The target is a DUF4825 domain-containing protein from Macrococcus: MKIGGPPVNKLLIAITILLLSACGQQKVDNVDSLWKHKTEYVGDNSKVINILSEAGAKDIGDYKIKIESDKKPYGLKVNYENVKDMDPEQLEKLAAVTMGLVGNLERMQINADGKDYDYTIDEINKKFNKDVKDLSKDKQKLKSFLEK

The starting binder is a 126-residue nanobody: QVQLVETGGGLVQPGGSLRLSCTASGFSFGGFSMNWVRQAPGKGLEWLSGISSDGGSTYYADSVKGRFTISRDNAKNTLYLQMNSLQPDDTAVYFCAKIWFTFLGVEVEDEAPDYWGQGTQVTVSS

Co-folded model of the target and the binder:
């Protein structure tokens, strides 16, 4: 799509350069991979693993997973064996992206450094002030969420 | 009451083909990735192939890549394995399984398969 027109002045050029320098550029490739792997089912293990990896789980450390699909609400456990670098906000974002891109997933538990971090879809939606299930319905919403 | 029932095994000559079927009941088959695993005489379990819930992604062990094709029909709750160019080393009991496998360095904590069939014997005659 051609959207033409020179920048109004040097201030517009400087603003554009600053936006291009943001860490958001590093996450554009993850958007395509995450979008490709969205699934309605937590039992779709290869897509779930791809989502976790690209949403940042691999950056925190080595981990194992367990799917909890005996009864609703369906859940996912992520158990870290070794933690490289961990920020609780990282875990919240990981949970939000994962529950947003896995349609029938409504809860997660992440075990890291001997602590359990429990998330429900309602808690995540309240924390981020949005319905994270919309991340699987609108690629631009996914991109915007990841750029924060 | 979960059942996975494999059929289609039998005796085949080297270079021949067989198609295995696995009919599932007692769980929501279309909501899970599925796998084929085999056990040759005197050996351990060997994972062969996996397929995503919608059938759009397939995975193969190097030992069978190019010769075996996994597929599924969710309307019939059935998993398939087309086996071509069979050799004596393919002689084994073949199992249909709802299990997890290591992918991208991520290990599944549940080491026991969630659901397994009884298996079907495939024998490739020398």
């Amino acid at each position: 799509m051609k959207i033409g027109g020179p920048p109004v002045n040097k201030l517009l050029i400087a603003i554009t350069i600053l936006l291009l320098s943001a860490c958001g550029q590093q996450k554009v490739d993850n958007v395509d991979s995450l979008w490709k792997h969205k699934t309605e089912y937590v039992g779709d293990n290869s897509k779930v693993i791809n989502i976790l990896s690209e949403a940042g789980a691999k950056d925190i450390g080595d981990y194992k997973i367990k799917i909890e699909s005996d009864k609703k609400p369906y859940g996912l456990k992520v158990n870290y064996e070794n933690v490289k670098d961990m920020d609780p906000e990282q875990l919240e974002k990981l949970a939000a992206v994962t529950m947003g891109l896995v349609g029938n997933l409504e809860r997660m538990q992440i075990n890291a450094d001997g602590k359990d971090y429990d998330y429900t879809i309602d808690e995540i939606n309240k924390k981020f002030n949005k319905d994270v299930k919309d991340l699987s319905k609108d690629k631009q919403k996914l991109k915007s969420f990841l750029e924060k | 009451q979960v059942q996975l029932v494999e059929t289609g095994g039998g005796l085949v000559q080297p270079g021949g083909s067989l198609r295995l079927s696995c009919t599932a009941s007692g769980f929501s088959f279309g909501g899970f990735s599925m796998n084929w695993v085999r056990q040759a005489p005197g050996k351990g379990l060997e994972w062969l192939s996996g397929i995503s819930s919608d059938g759009g992604s397939t995975y193969y062990a190097d030992s069978v890549k190019g010769r075996f094709t996994i597929s599924r029909d969710n309307a019939k709750n059935t998993l398939y394995l087309q086996m071509n160019s069979l050799q004596p080393d393919d002689t084994a009991v073949y199992f249909c399984a709802k299990i997890w496998f290591t992918f991208l360095g991520v290990e599944v904590e549940d080491e026991a398969p969630d659901y397994w069939g009884q298996g079907t014997q495939v024998t490739v005659s020398s």

The site has two main parts. The nanobody's CDR1 and CDR2 loops meet target residues Gly43 to Lys47, where a loop enters a helix, while CDR3 reaches past target Ile49 to lie along the strand from Tyr63 to Glu68. Numbering is sequential along each chain and follows no antibody scheme.

All structures and binding outcomes here are computed, not measured. Each step edits the template, meaning the best design so far.

## Step 1: Positions 53, 101 and 109

The variant with tyrosine in place of Ser53, leucine in place of Phe101 and tyrosine in place of Glu109 is expected to bind less tightly than the template. Ser53 hydrogen-bonds to target Asp44, Phe101 grazes target Asn45, and Glu109 pairs backbones with target Ile65. The variant cannot be placed reliably, so the cause stays open.

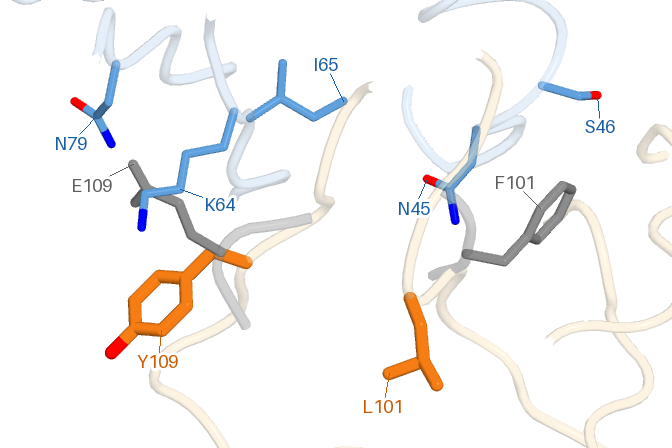
Tyrosine in place of Glu109 and leucine in place of Phe101 near target Asn45 and Ile65, with old side chains gray, new ones orange and target residues blue. Throughout, dashed lines are the polar contacts of just the one model drawn; some don't hold up in repeat predictions, and the text doesn't count them.

## Step 2: Positions 59 and 107

The thing to know about phenylalanine in place of Tyr59 with lysine in place of Glu107 is that they weaken the predicted interaction. No trustworthy structure emerges, but phenylalanine lacks the hydroxyl that bonds to target Ser46, and lysine reverses the charge that forms a salt bridge with target Lys64. Either could matter.

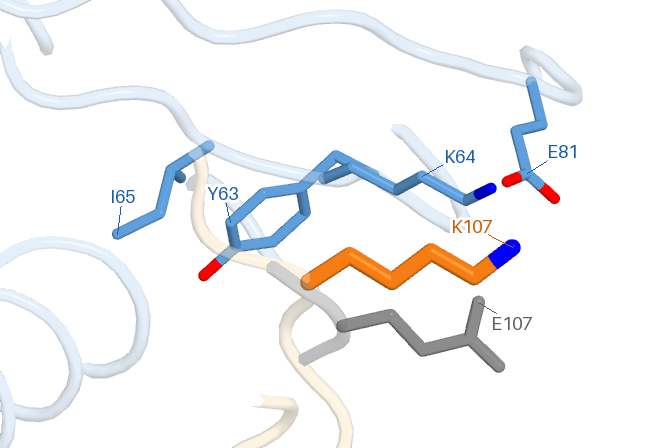
Lysine in place of Glu107, overlaid on the template's pose beside target Tyr63, Lys64 and Ile65.

## Step 3: Positions 31 and 33

The computed verdict on arginine in place of Gly31 and threonine in place of Ser33 is greatly improved binding. Gly31 hardly reaches the target, whereas Arg31 rests against its Tyr41 and pairs backbones with its Asp44. Ser33 bonds to target Gly43 and Asn45; Thr33 bonds to Asp44, Asn45 and Ser46, perhaps because its methyl group orients the hydroxyl. Binder Tyr59 and Leu104 also gain contacts with target Asn50. Both edits enter the template, sharing the credit.

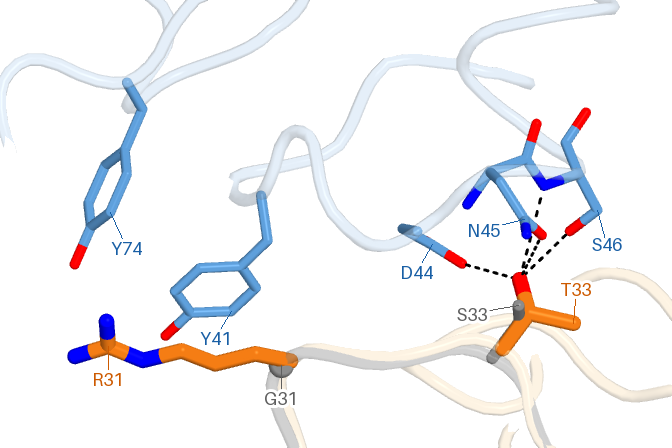
Arginine in place of Gly31 and threonine in place of Ser33 near target Tyr41 and Asp44 to Ser46, with the old binder overlaid on the new pose.

## Step 4: Positions 31 and 111

The variant with glycine in place of Arg31 and aspartate in place of Glu111 shows reduced predicted binding. Gly31 keeps the backbone bond but gives up target Tyr41, and binder Leu104 leaves target Asn50. The shorter Asp111 trades target Lys66 for bonds to the backbone of Ser69 and Asp70. The lost packing may outweigh those bonds.

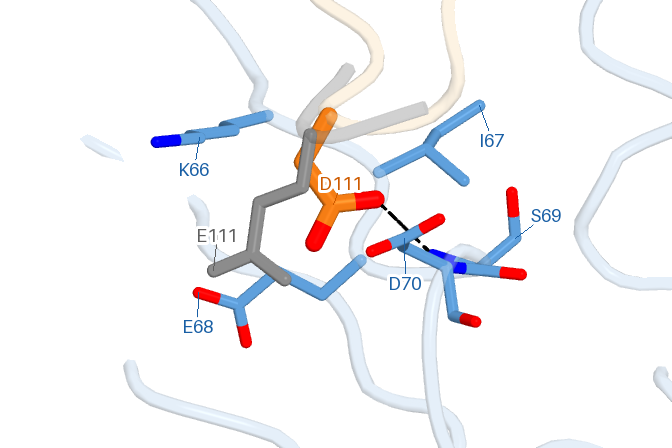
Aspartate in place of Glu111, beside target Lys66 to Asp70.

## Step 5: Positions 56, 111 and 112

With aspartate in place of both Gly56 and Glu111, and leucine in place of Ala112, modelled affinity is higher. Asp111 again bonds to the target backbone at Ser69 and Asp70, though it exchanges one nearby negative charge, Glu68, for another, Asp70. Leu112 lies against target Ser69 and Asp70, which alanine only skims, and Asp56 brushes target Lys36 and Lys47. A snugger fit beyond the strand plausibly helps. All three edits carry forward.

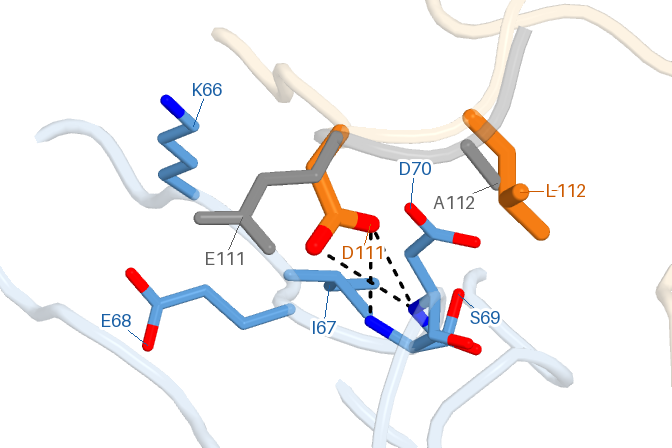
Aspartate in place of Glu111 and leucine in place of Ala112, beside target Lys66 to Asp70.

## Step 6: Positions 52 and 105

Aspartate in place of Ser52 with alanine in place of Gly105 is predicted to bind far less tightly. Asp52 bonds to target Ser46 but brings a negative charge near target Asp44. Repulsion may explain why binder Arg31 and Thr33 lose bonds nearby. Ala105 also loses glycine's faint contact with target Lys58.

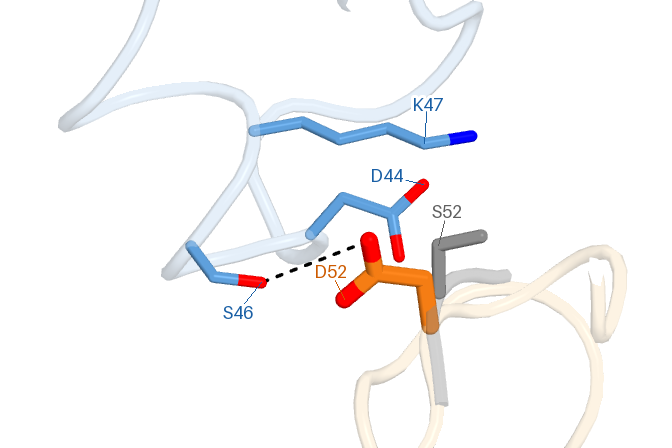
Aspartate in place of Ser52, near target Asp44, Ser46 and Lys47.

## Step 7: Positions 33 and 52

Lysine in place of Thr33 and phenylalanine in place of Ser52 sharply weaken the computed interaction. In the template, these small residues sit against target Asp44 to Lys47. Crowding is a reasonable guess, but there is no dependable structure to check.

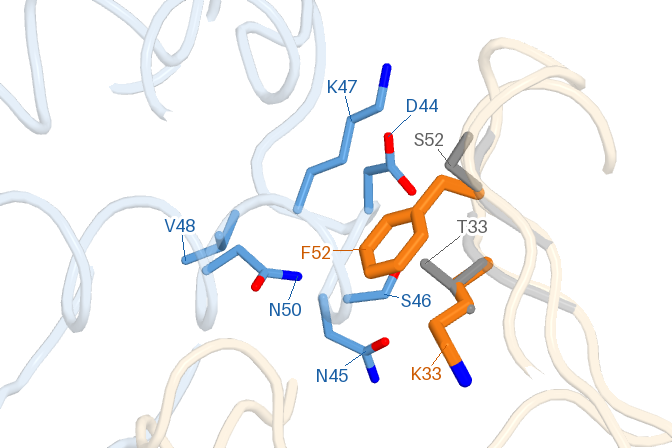
Lysine in place of Thr33 and phenylalanine in place of Ser52, overlaid on the template's pose near target Asp44 to Lys47.

## Step 8: Positions 59 and 104

The verdict on phenylalanine in place of Tyr59 and glutamine in place of Leu104 is reduced predicted binding. Phe59 still leans on target Ser46 but cannot hydrogen-bond to Asn50. Gln104 bonds to that asparagine instead, while surrendering leucine's hydrophobic contacts with target Ile17 and Ile49. Both losses may contribute.

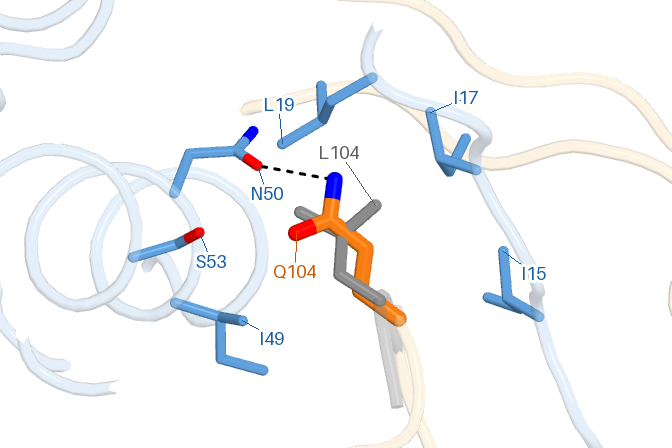
Glutamine in place of Leu104, near target Ile17, Ile49 and Asn50.

## Step 9: Positions 32 and 56

The variant with tyrosine in place of Phe32 and threonine in place of Asp56 shows essentially unchanged modelled binding. Tyr32 stays against target Gly43 and adds a hydrogen bond to Ser69, while Thr56 turns a glancing contact with target Lys47 into a bond. Such bonds may merely replace bonds to water. Neither edit is kept.

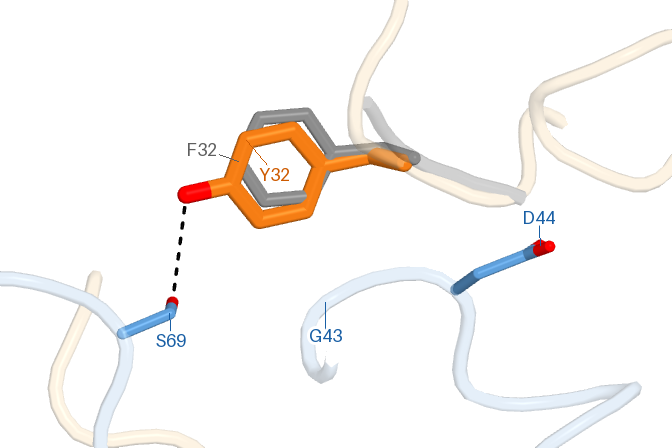
Tyrosine in place of Phe32, near target Gly43, Asp44 and Ser69.

## Step 10: Positions 59 and 103

Predicted affinity is far lower with leucine in place of Tyr59 and arginine in place of Phe103. Leu59 abandons target Ser46 and Asn50 for Ile15. Phe103 nestles against target Ile17, Ser46 and Ile49, which arginine scarcely touches. This largely hydrophobic patch probably suits a charged side chain poorly.

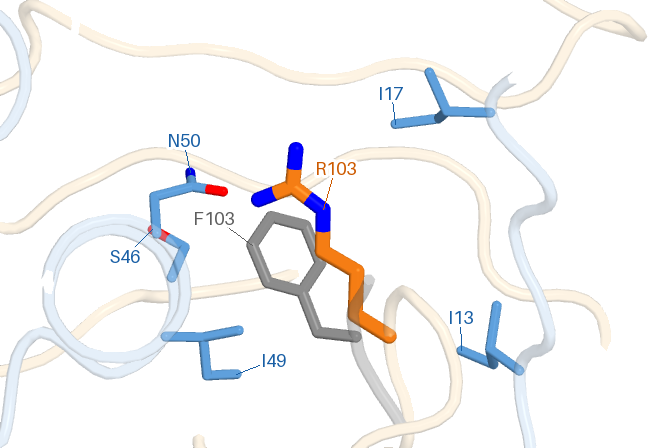
Arginine in place of Phe103, near target Ile17, Ser46 and Ile49.

## Step 11: Positions 32 and 59

The variant with tyrosine in place of Phe32 and alanine in place of Tyr59 is expected to bind much less tightly. Tyr32 repeats the contacts tolerated in step 9, so suspicion falls on alanine. It holds neither target Ser46 nor Asn50, and binder Thr33 loses that serine too.

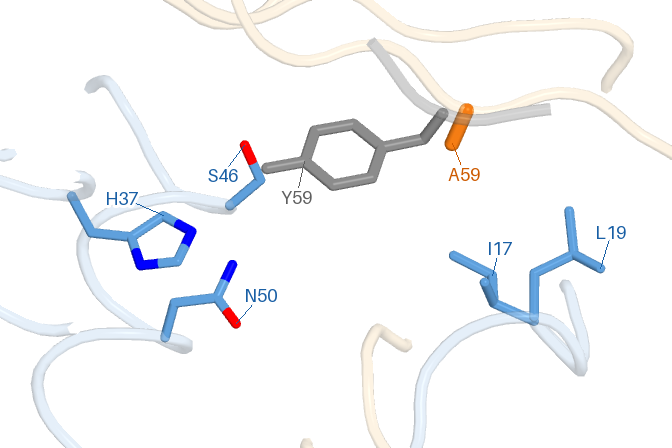
Alanine in place of Tyr59, near target His37, Ser46 and Asn50.

## Step 12: Positions 59 and 102

The thing to know about tryptophan in place of Tyr59 with phenylalanine in place of Thr102 is that they weaken the modelled interaction. Trp59 keeps target Ser46 but misses the Asn50 bond. Phe102 settles on target Ala14, where threonine only grazes Ile15. As in step 8, a ring alone seems insufficient at position 59.

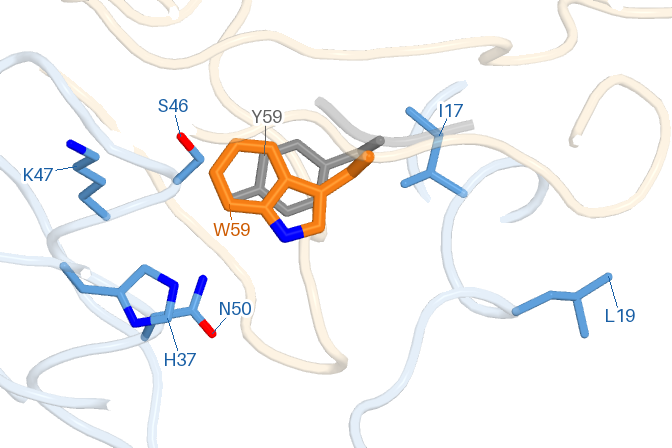
Tryptophan in place of Tyr59, near target His37, Ser46 and Asn50.

## Step 13: Positions 52 and 110

The computed verdict on histidine in place of Ser52 and serine in place of Asp110 is reduced binding. His52 adds contacts with target Asp44 and Ser46, yet binder Arg31 and Thr33 lose bonds, suggesting that its bulk disturbs CDR1. Ser110 bonds to the backbone of target Ile67 but drops aspartate's bond to Ser69.

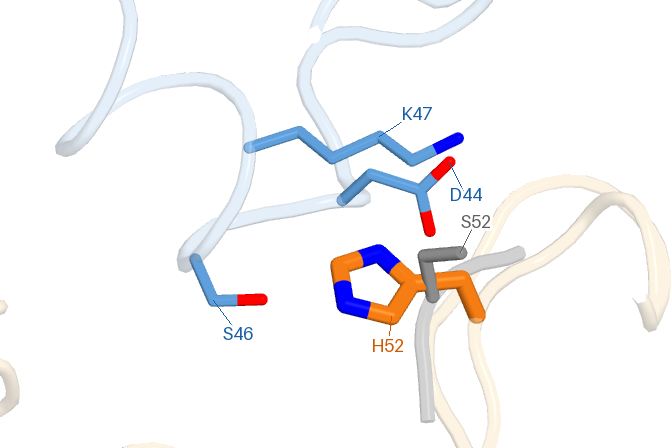
Histidine in place of Ser52, near target Asp44, Ser46 and Lys47.

## Step 14: Positions 31 and 56

The variant with leucine in place of Arg31 and tryptophan in place of Asp56 shows greatly reduced predicted binding. It removes the arginine lying against target Tyr41 and an acid near target Lys36 and Lys47. Without a reliable structure, the contacts cannot say which matters more.

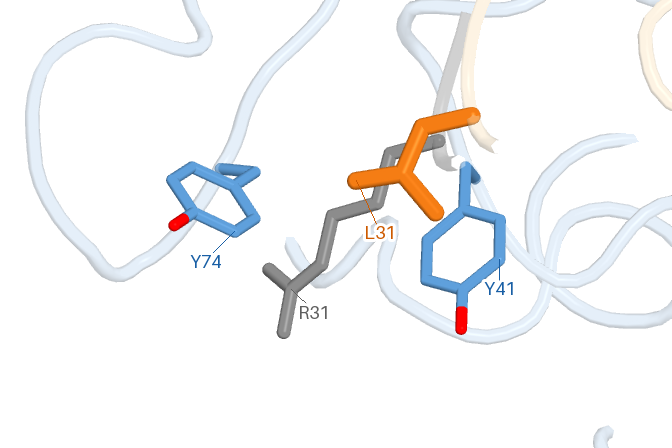
Leucine in place of Arg31, near target Tyr41 and Tyr74.

## Step 15: Positions 52 and 114

Modelled affinity is higher with glycine in place of Ser52 and glutamate in place of Asp114. Glycine loosens serine's contact with target Lys47, but binder Thr33 gains a backbone bond to target Asp44, and binder Phe101 meets target Asn45. Extra room may let these loops settle. Asp114 has no lasting contact, whereas Glu114 pairs backbones with target Met1 and Ile3. Both edits are kept.

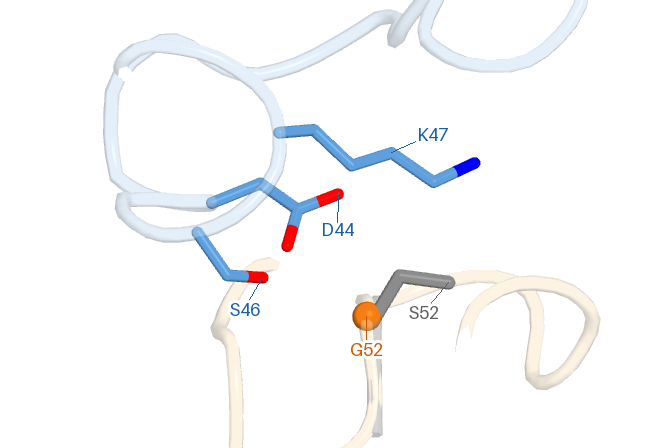
Glycine in place of Ser52, near target Asp44, Ser46 and Lys47.

## What this target wants

The best design overall comes from step 15 and is predicted to bind far better than the start. It carries Arg31, Thr33, Gly52, Asp56, Asp111, Leu112 and Glu114: QVQLVETGGGLVQPGGSLRLSCTASGFSFGRFTMNWVRQAPGKGLEWLSGIGSDGDSTYYADSVKGRFTISRDNAKNTLYLQMNSLQPDDTAVYFCAKIWFTFLGVEVEDDLPEYWGQGTQVTVSS

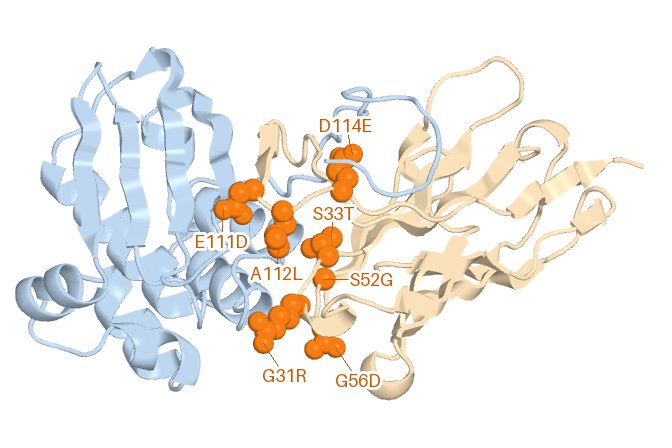
The final complex, with the target pale blue, the binder pale orange and side chains that differ from the start as orange spheres.

Because the edits come in groups, preferences at single positions are inferences. Around target Tyr41 to Asn50, the predictions favor a binder with arginine at 31 for packing, threonine at 33 for hydrogen bonds and very little bulk at 52. They also favor tyrosine at 59, which in the final design rests on target Ser46 and bonds to His37 and Asn50. Binder Ser53 and Asp54 supply polar partners for target Asp44 and Lys47.

In CDR3, they favor hydrophobic side chains at 103 and 104, which join Val106 and Val108 around target Ile49. Binder residues 107, 109 and 111 pair backbones with the target strand, and Asp111 and Leu112 hold the loop beyond it. Binder residues 113 to 117 meet the target's N-terminus.

The predictions argue against bulk at binder positions 33 and 52, an acid beside target Asp44, polar replacements at 103 or 104, and giving up the ring or hydroxyl of Tyr59.